# Designing a minibinder for a Streptomyces SRPBCC family protein

Target, an SRPBCC family protein from Streptomyces: MTTINIEKRKTYPVDAEHTWSLISDFYALHTWLPAVTDTRREDATRSRIAVLPGGGEVVEQLLDDGRYFHRYRVTGGPMPVTGFVAEIRVHARTETTSEIVWQAEFQPSGIPAADAEGVVAGVFDGGLDNLASLIARETAPAD

Starting binder: PLSRRQLYILIQIALVQIRDVERARAAAAARGADDDDDEFERRRNRRRFRRLLRLLRRLLRMLRQQ

Co-folded model of the target and the binder:
Amino acid sequence: MTTINIEKRKTYPVDAEHTWSLISDFYALHTWLPAVTDTRREDATRSRIAVLPGGGEVVEQLLDDGRYFHRYRVTGGPMPVTGFVAEIRVHARTETTSEIVWQAEFQPSGIPAADAEGVVAGVFDGGLDNLASLIARETAPAD
Amino acid sequence: PLSRRQLYILIQIALVQIRDVERARAAAAARGADDDDDEFERRRNRRRFRRLLRLLRRLLRMLRQQ
């Protein structure tokens, strides 16, 4: 059994509360994650349905949450993984800077491990980079 | 093995990821002040881009083999 562990980190030039405000709504994933075009909520199971490019849907169930973190698992959809559990967490670095740590553990399903890892890593990298762009637009000087 | 529909969806995701790398590169270039940080970011983005191209090629090959 091949278990893959991913951990992605990125530092942001705003405090933790600011960074958390961009990602804290579990059901608003599409507002910051480029791979997700829409999000629907399923309250009965504490799950989000993330709509993917090409029309696929990933179901993700919230396992735990608190100040500055969500832990969740994938319970359905077309992604080439099984046993997928993840956590996204914001840390204060200084009074005015922050860091996101986004980690996951899973097994590959239907493709080689390196390819499954590449798909997930790309989603995480894309989200963390897009958050930097969103923050830059919010803090850019007005002309 | 992945279905044709799954492969199609993953190919679309890989294309979005390639666009993400291009946007990250452009955003870093716009900020431009710190040469060491900019160089580290450019190298990281080149590695990500190459990895994504290999992934896309493999997904396309898998689709053709069905």

All structures and binding effects described here come from computation, not from experiment.

## Step 1: Leu10Met, Gln12Tyr, Asp20Thr

On the binder's first helix, Leu10 rests on target Pro80, Gln12 on Pro53, and Asp20 on Pro34 and Gly126. Are these changes predicted to weaken or strengthen binding relative to the parent, the best design so far?

Probably neither, so the starting design stays. Met10 adds target Met79 and Val119, and Tyr12 adds Gly54, but Thr20 leaves Pro34 and binder Gln17 loses a hydrogen bond. Gains and losses may cancel.

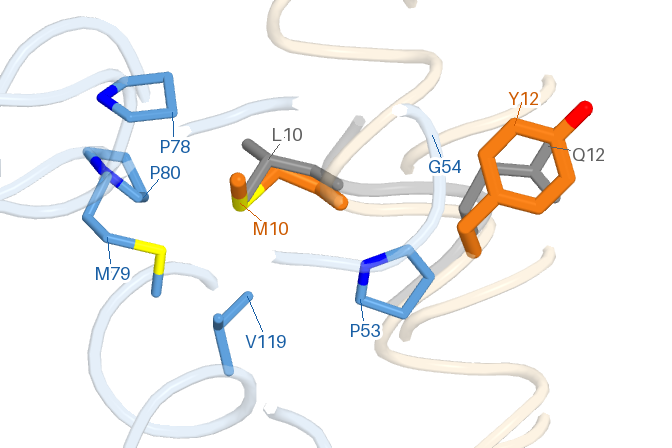
Leu10Met and Gln12Tyr near target Pro53, Gly54, Met79, Pro80 and Val119, with old side chains gray, new ones orange and target residues blue. The close-ups each come from a single predicted structure, whose polar contacts are dashed; the description keeps to bonds found in a majority of the models.

## Step 2: Asp20Ser, Ala24Glu, Arg48Met

Binder Asp20 meets target Pro34 and Gly126, Ala24 grazes Asp129, and second-helix Arg48 forms salt bridges with Asp125 and Asp129. How will complex formation respond?

It is predicted to be about the same, and the parent stays. Ser20 and Glu24 hardly reach the target, while Met48 still lies against Asp125. Arg48's salt bridges appear dispensable.

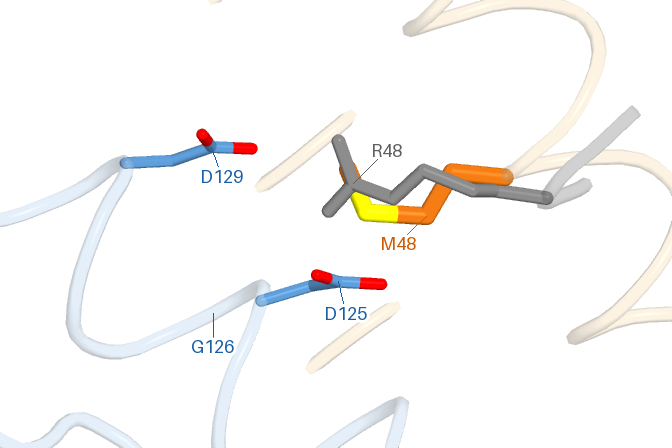
Arg48Met near target Asp125 and Asp129.

## Step 3: Ile9His

Binder Ile9 sits against target Leu52, Gly56 and Pro78. Is histidine expected to keep, gain or lose binding?

It is likely to lose binding and is dropped. His9 gives up Leu52, and binder Ile13 loses target Met79. A flat, rigid ring may fit this spot poorly.

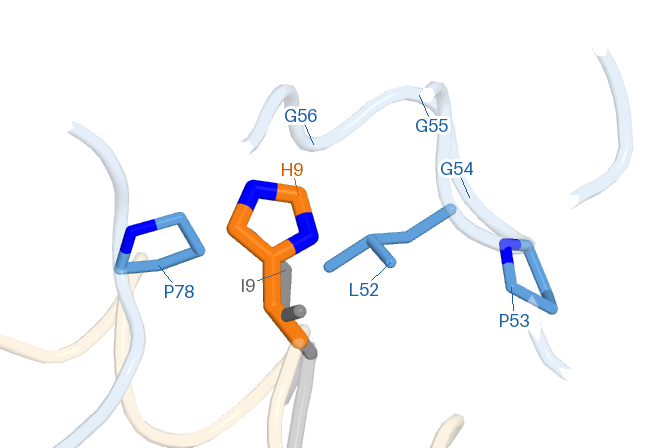
Ile9His near target Leu52, Gly56 and Pro78.

## Step 4: Val16Trp, Asp20Phe, Glu41Tyr

Binder Val16 touches target Pro34 and Pro53, Asp20 touches Pro34 and Gly126, and Glu41 pairs with Lys10. Is the variant with three new aromatics predicted to bind more weakly or more strongly?

More weakly, most likely, so the parent stays. Trp16 adds target Ala35 and Phe20 keeps the old contacts, but the Lys10 salt bridge goes. Binder Leu2, Ile9 and Ile13 also lose packing, perhaps because the rings nudge the first helix.

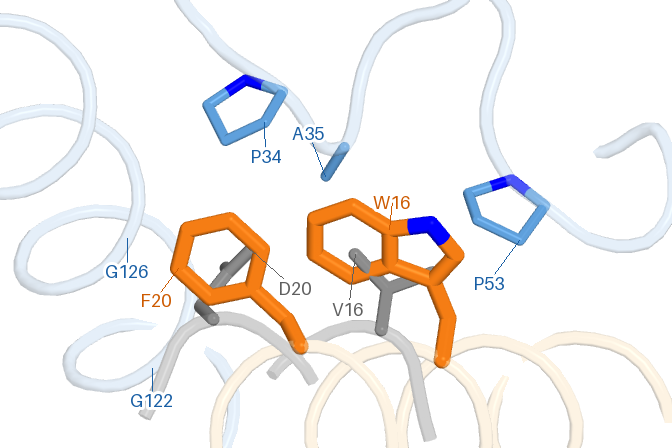
Val16Trp and Asp20Phe near target Pro34, Ala35, Pro53 and Gly126.

## Step 5: Pro1Asp, Ile13Asn, Ala27Arg

Binder Pro1 brushes target Gly110, Ile13 lies on Leu52 and Met79, and Ala27 has no lasting contact. What happens to complex formation?

It is predicted to be disfavoured, and the changes are dropped. All three new residues only skim the target. The likeliest cost is polar Asn13 abandoning the nonpolar contacts of Ile13.

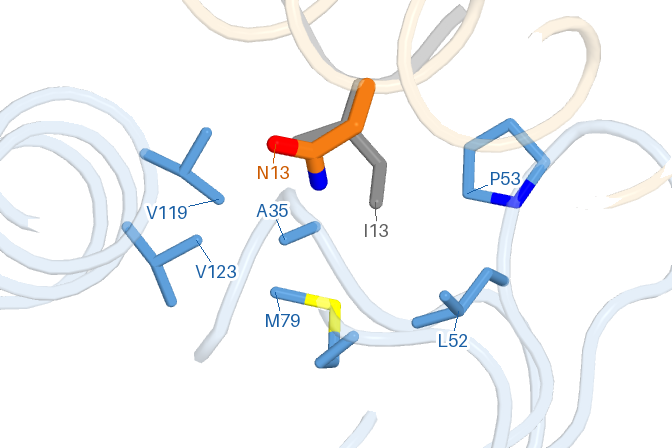
Ile13Asn near target Ala35, Leu52, Met79 and Val123.

## Step 6: Met62Tyr

Near the end of the binder's second helix, Met62 touches target Ile111. Is tyrosine expected to keep, gain or lose binding?

It is likely to gain binding, and this variant becomes the parent. Tyr62 covers target Ile111, Pro112 and Asp115 and hydrogen-bonds to Asp115. A ring with a polar tip seems suited to a nonpolar loop beside a carboxylate.

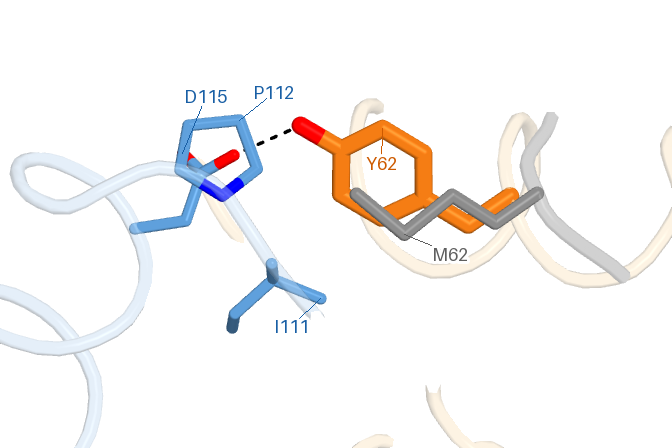
Met62Tyr near target Ile111, Pro112 and Asp115.

## Step 7: Tyr62Phe

Binder Tyr62 lies on target Ile111 and Pro112 and bonds to Asp115. Without its hydroxyl, would predicted binding be weaker or stronger?

Weaker, most likely, so tyrosine stays. Phe62 retains Ile111 and Pro112 but loses Asp115. This lone change points to the hydroxyl's hydrogen bond as part of tyrosine's advantage.

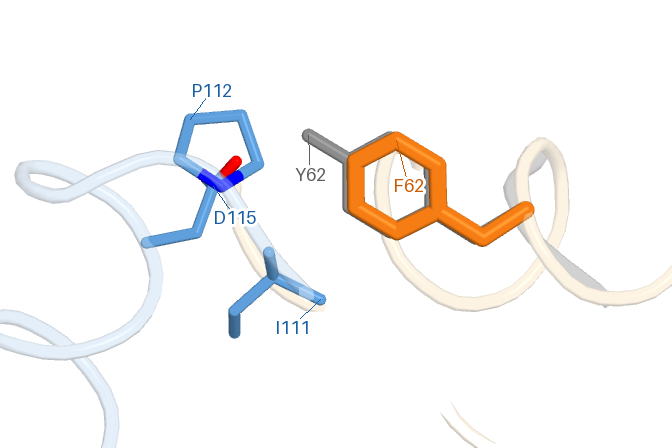
Tyr62Phe near target Ile111, Pro112 and Asp115.

## Step 8: Gln12Ala

Binder Gln12 leans on target Pro53. What does shortening it do to complex formation?

The prediction is little difference, and the parent stays. Ala12 still reaches Pro53, suggesting that the outer side chain contributes little.

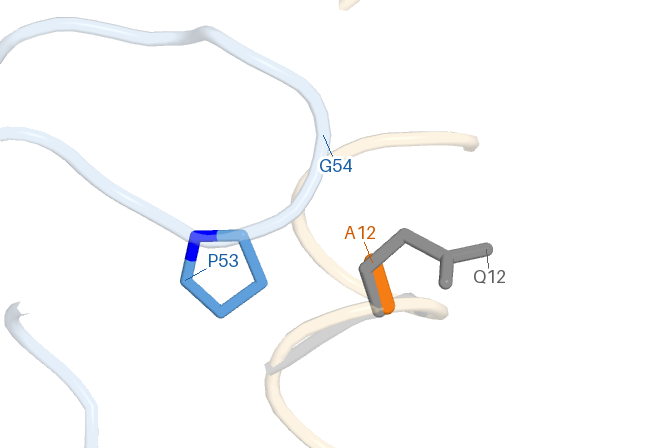
Gln12Ala near target Pro53 and Gly54.

## Step 9: Leu2Tyr, Ile9Ala, Arg44Phe

Binder Leu2 nestles against target Pro80, Gly110 and Ile111, with a backbone hydrogen bond to Gly110. Ile9 touches Leu52, Gly56 and Pro78, and Arg44 pairs with Asp125 and Asp129. Is modelled binding kept, gained or lost?

A loss is expected, so the parent stays. Tyr2 moves to Ile111 and Pro112 without the backbone bond, Ala9 reaches only Pro78, and Phe44 disengages. Any of these could contribute.

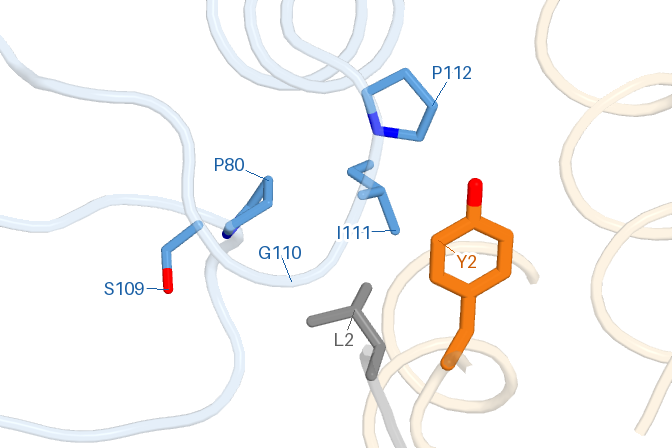
Leu2Tyr near target Pro80, Gly110, Ile111 and Pro112.

## Step 10: Leu2Lys, Ile9Phe, Leu55Gly

Binder Leu2 holds the target's Gly110 loop, Ile9 sits by Leu52 and Pro78, and Leu55 covers Asp115 and Val119. Is this variant expected to bind more weakly or more strongly?

Far more weakly, by prediction, and it is discarded. Lys2 hydrogen-bonds to target Ser109, Phe9 extends to Met79, Pro80 and Val119, and Gly55 loses contact. The binder shifts position, possibly because the ring demands room while glycine leaves a gap and loosens the helix.

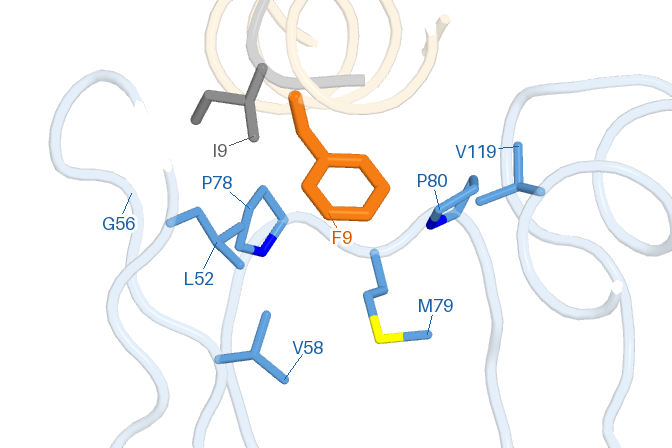
Ile9Phe near target Leu52, Pro78, Met79, Pro80 and Val119.

## Step 11: Arg5Asn, Leu10Phe, Gln17His

Binder Arg5 grazes target Gly55 and Gly56, Leu10 fits against Met79, Pro80 and Val119, and Gln17 hydrogen-bonds to the Gly122 backbone. How does complex formation fare?

It is predicted to be strongly disfavoured, and the parent stays. No reliable bound arrangement emerges, so contacts cannot explain the result. Crowding by Phe10 is one possibility.

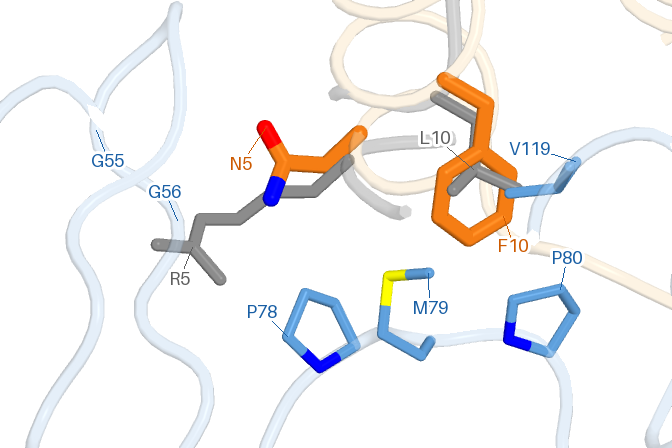
Leu10Phe and Arg5Asn near target Gly55, Gly56, Met79, Pro80 and Val119.

## Step 12: Leu2Gln, Arg5Thr, Gln6Lys

Binder Leu2 touches target Pro80, Gly110 and Ile111, Arg5 skims Gly55 and Gly56, and Gln6 hydrogen-bonds to the Pro78 backbone. Should we expect binding to hold, rise or fall?

It is likely to fall, so the changes are dropped. Gln2 bonds to the Ser109 backbone but leaves Pro80 and Ile111, Thr5 makes no lasting contact, and Lys6 loses the Pro78 bond. The new polar contact apparently cannot offset the losses.

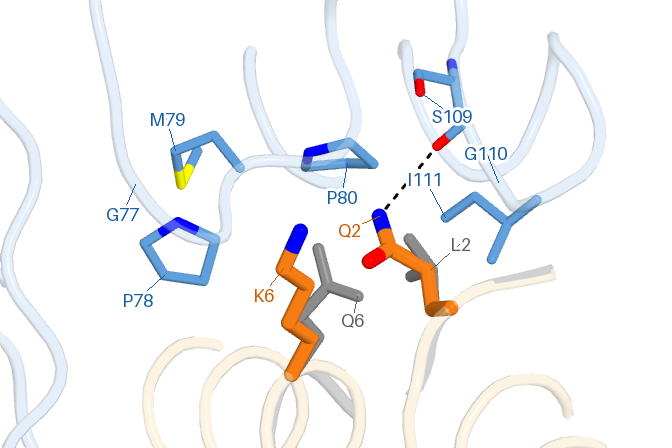
Leu2Gln and Gln6Lys near target Pro78, Pro80, Ser109, Gly110 and Ile111.

## Step 13: Ile13Leu, Leu55Ala, Arg58Lys

Binder Ile13 touches target Leu52 and Pro53, Leu55 covers Asp115 and Val119, and Arg58 both rests on and pairs with Asp115. Would computed binding be weaker or stronger?

Much weaker, most likely, and the parent stays. Leu13 turns toward target Ala35, Met79 and Val123, Ala55 loses contact, and Lys58 keeps only the salt bridge. As in step 10, shrinking Leu55 accompanies a large predicted loss, though neither step isolates it.

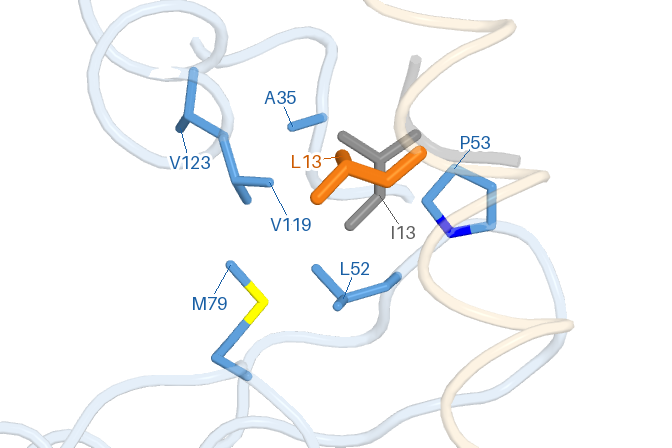
Ile13Leu near target Ala35, Leu52, Pro53, Met79 and Val123.

## Step 14: Ile13Val, Asp20Glu, Arg44Ser

Binder Ile13 lies on target Leu52 and Pro53, Asp20 brushes Pro34, and Arg44 pairs with Asp125 and Asp129 near the like-charged Lys10. What is the effect on complex formation?

It is predicted to be essentially unaffected, so the parent stays. Val13 retains Leu52, Glu20 reaches Pro34 and Gly126, and Ser44 disengages. Losing Arg44's salt bridges may be offset by relieving repulsion from Lys10.

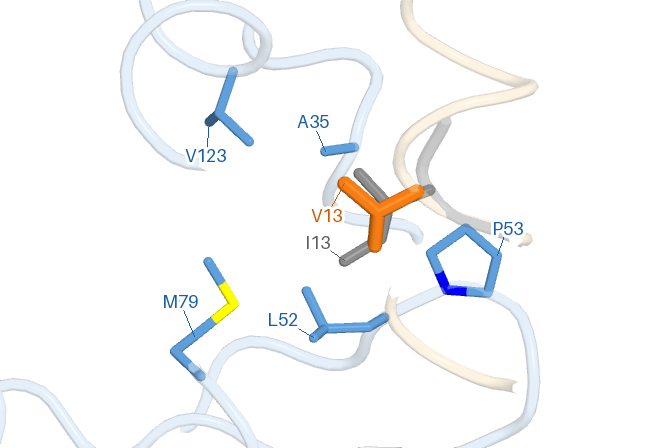
Ile13Val near target Leu52 and Pro53.

## Step 15: Asn45Trp

Binder Asn45 only grazes target Asp129. Is tryptophan predicted to keep, gain or lose binding?

It is likely to keep it, and the parent stays. Trp45 also just grazes Asp129, so its bulk probably finds no surface to cover.

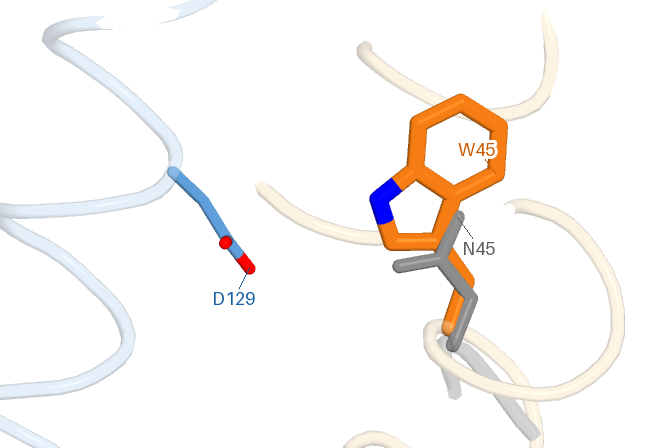
Asn45Trp near target Asp129.

## Step 16: Leu7Phe, Asp20Gln, Ala24Met

Binder Leu7 and Ala24 have no lasting target contacts, and Asp20 brushes target Pro34. Is this variant predicted to bind more weakly or more strongly?

More strongly, most likely, and it becomes the parent. Phe7 reaches target Ile111, Gln20 hydrogen-bonds to the Gly126 backbone, and Met24 lies against Asp129. Binder Arg51 also gains a salt bridge with Asp125. Engaging these underused positions plausibly helps, but no single change can claim the credit.

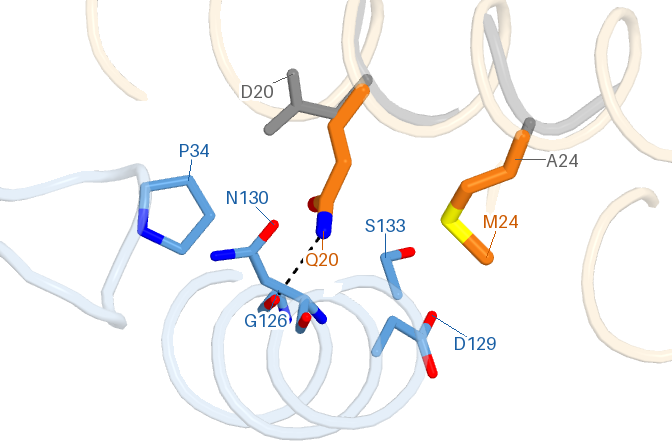
Asp20Gln and Ala24Met near target Pro34, Gly126 and Asp129.

## Step 17: Gln12Leu, Ile13Val, Arg48Asn

Binder Gln12 touches target Pro53, Ile13 touches Leu52, Pro53 and Met79, and Arg48 rests on Asp125 and pairs with Asp129. How will complex formation respond?

It is predicted to be strongly disfavoured, and the changes are dropped. No dependable placement is found, leaving the cause unclear. Each position tolerated substitution earlier, including Val13 itself, so the combination or the different parent may matter.

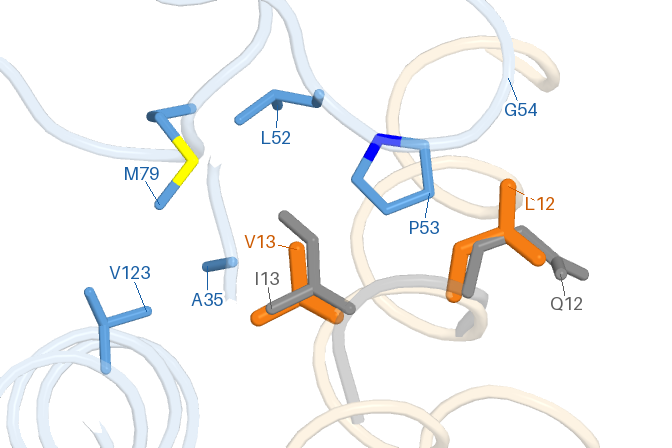
Ile13Val and Gln12Leu near target Leu52, Pro53 and Met79.

## Step 18: Ile9Asn, Gln17Arg, Arg48Gln

Binder Ile9 touches target Leu52, Gly56 and Pro78, Gln17 bonds to Gly122, and Arg48 pairs with Asp129. Is binding expected to hold, rise or fall?

It is likely to hold, and the parent stays. Asn9 retains Leu52 and Pro78 and hydrogen-bonds to the Gly56 backbone. Arg17 takes over the Asp129 salt bridge, while Gln48 bonds to Asp125. These replacements seem to compensate for what is removed.

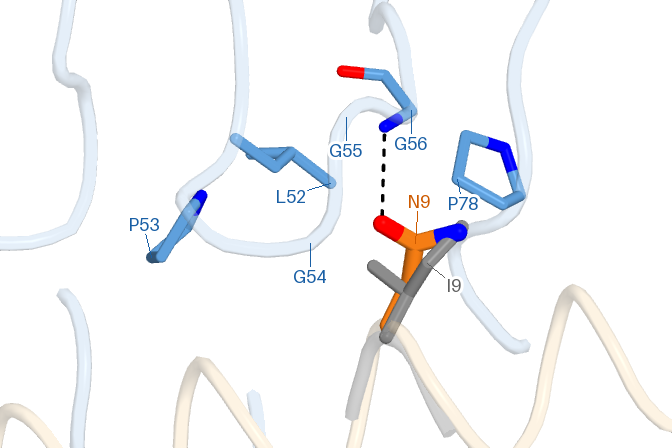
Ile9Asn near target Leu52, Gly54, Gly56 and Pro78.

## The final design

The best design comes from step 16 and carries Leu7Phe, Asp20Gln, Ala24Met and Met62Tyr. Its interface is confidently modelled, and it is predicted to bind better than the start.

Final binder: PLSRRQFYILIQIALVQIRQVERMRAAAAARGADDDDDEFERRRNRRRFRRLLRLLRRLLRYLRQQ

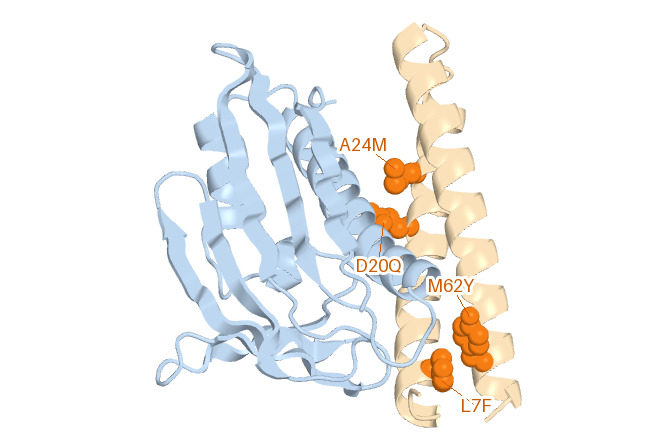
The final complex, with the target pale blue, the binder pale orange and side chains that differ from the start as orange spheres.

## What this target wants

The predictions favour a close nonpolar fit around target Leu52, Pro78 to Pro80, Ile111 and Val119, supplied by binder Leu2, Ile9, Leu10, Ile13 and Leu55. Position 9 suits a medium-sized side chain that reaches Leu52, and asparagine can serve alongside other changes.

The clearest preference is for binder Tyr62, with its ring on the target loop and its hydroxyl on Asp115, which Arg58 also engages. Phe7, Gln20 and Met24 are favoured as a group. Binder Gln6 and Gln17 hydrogen-bond to the target backbone, while positions 12, 44, 45 and 48 tolerate some substitutions.

The predictions argue against His9 and Phe62. Less certainly, since these changes came in groups, they discourage replacing Leu2, shrinking Leu55, putting asparagine at 13, or placing bulky rings at 9, 10 or 16.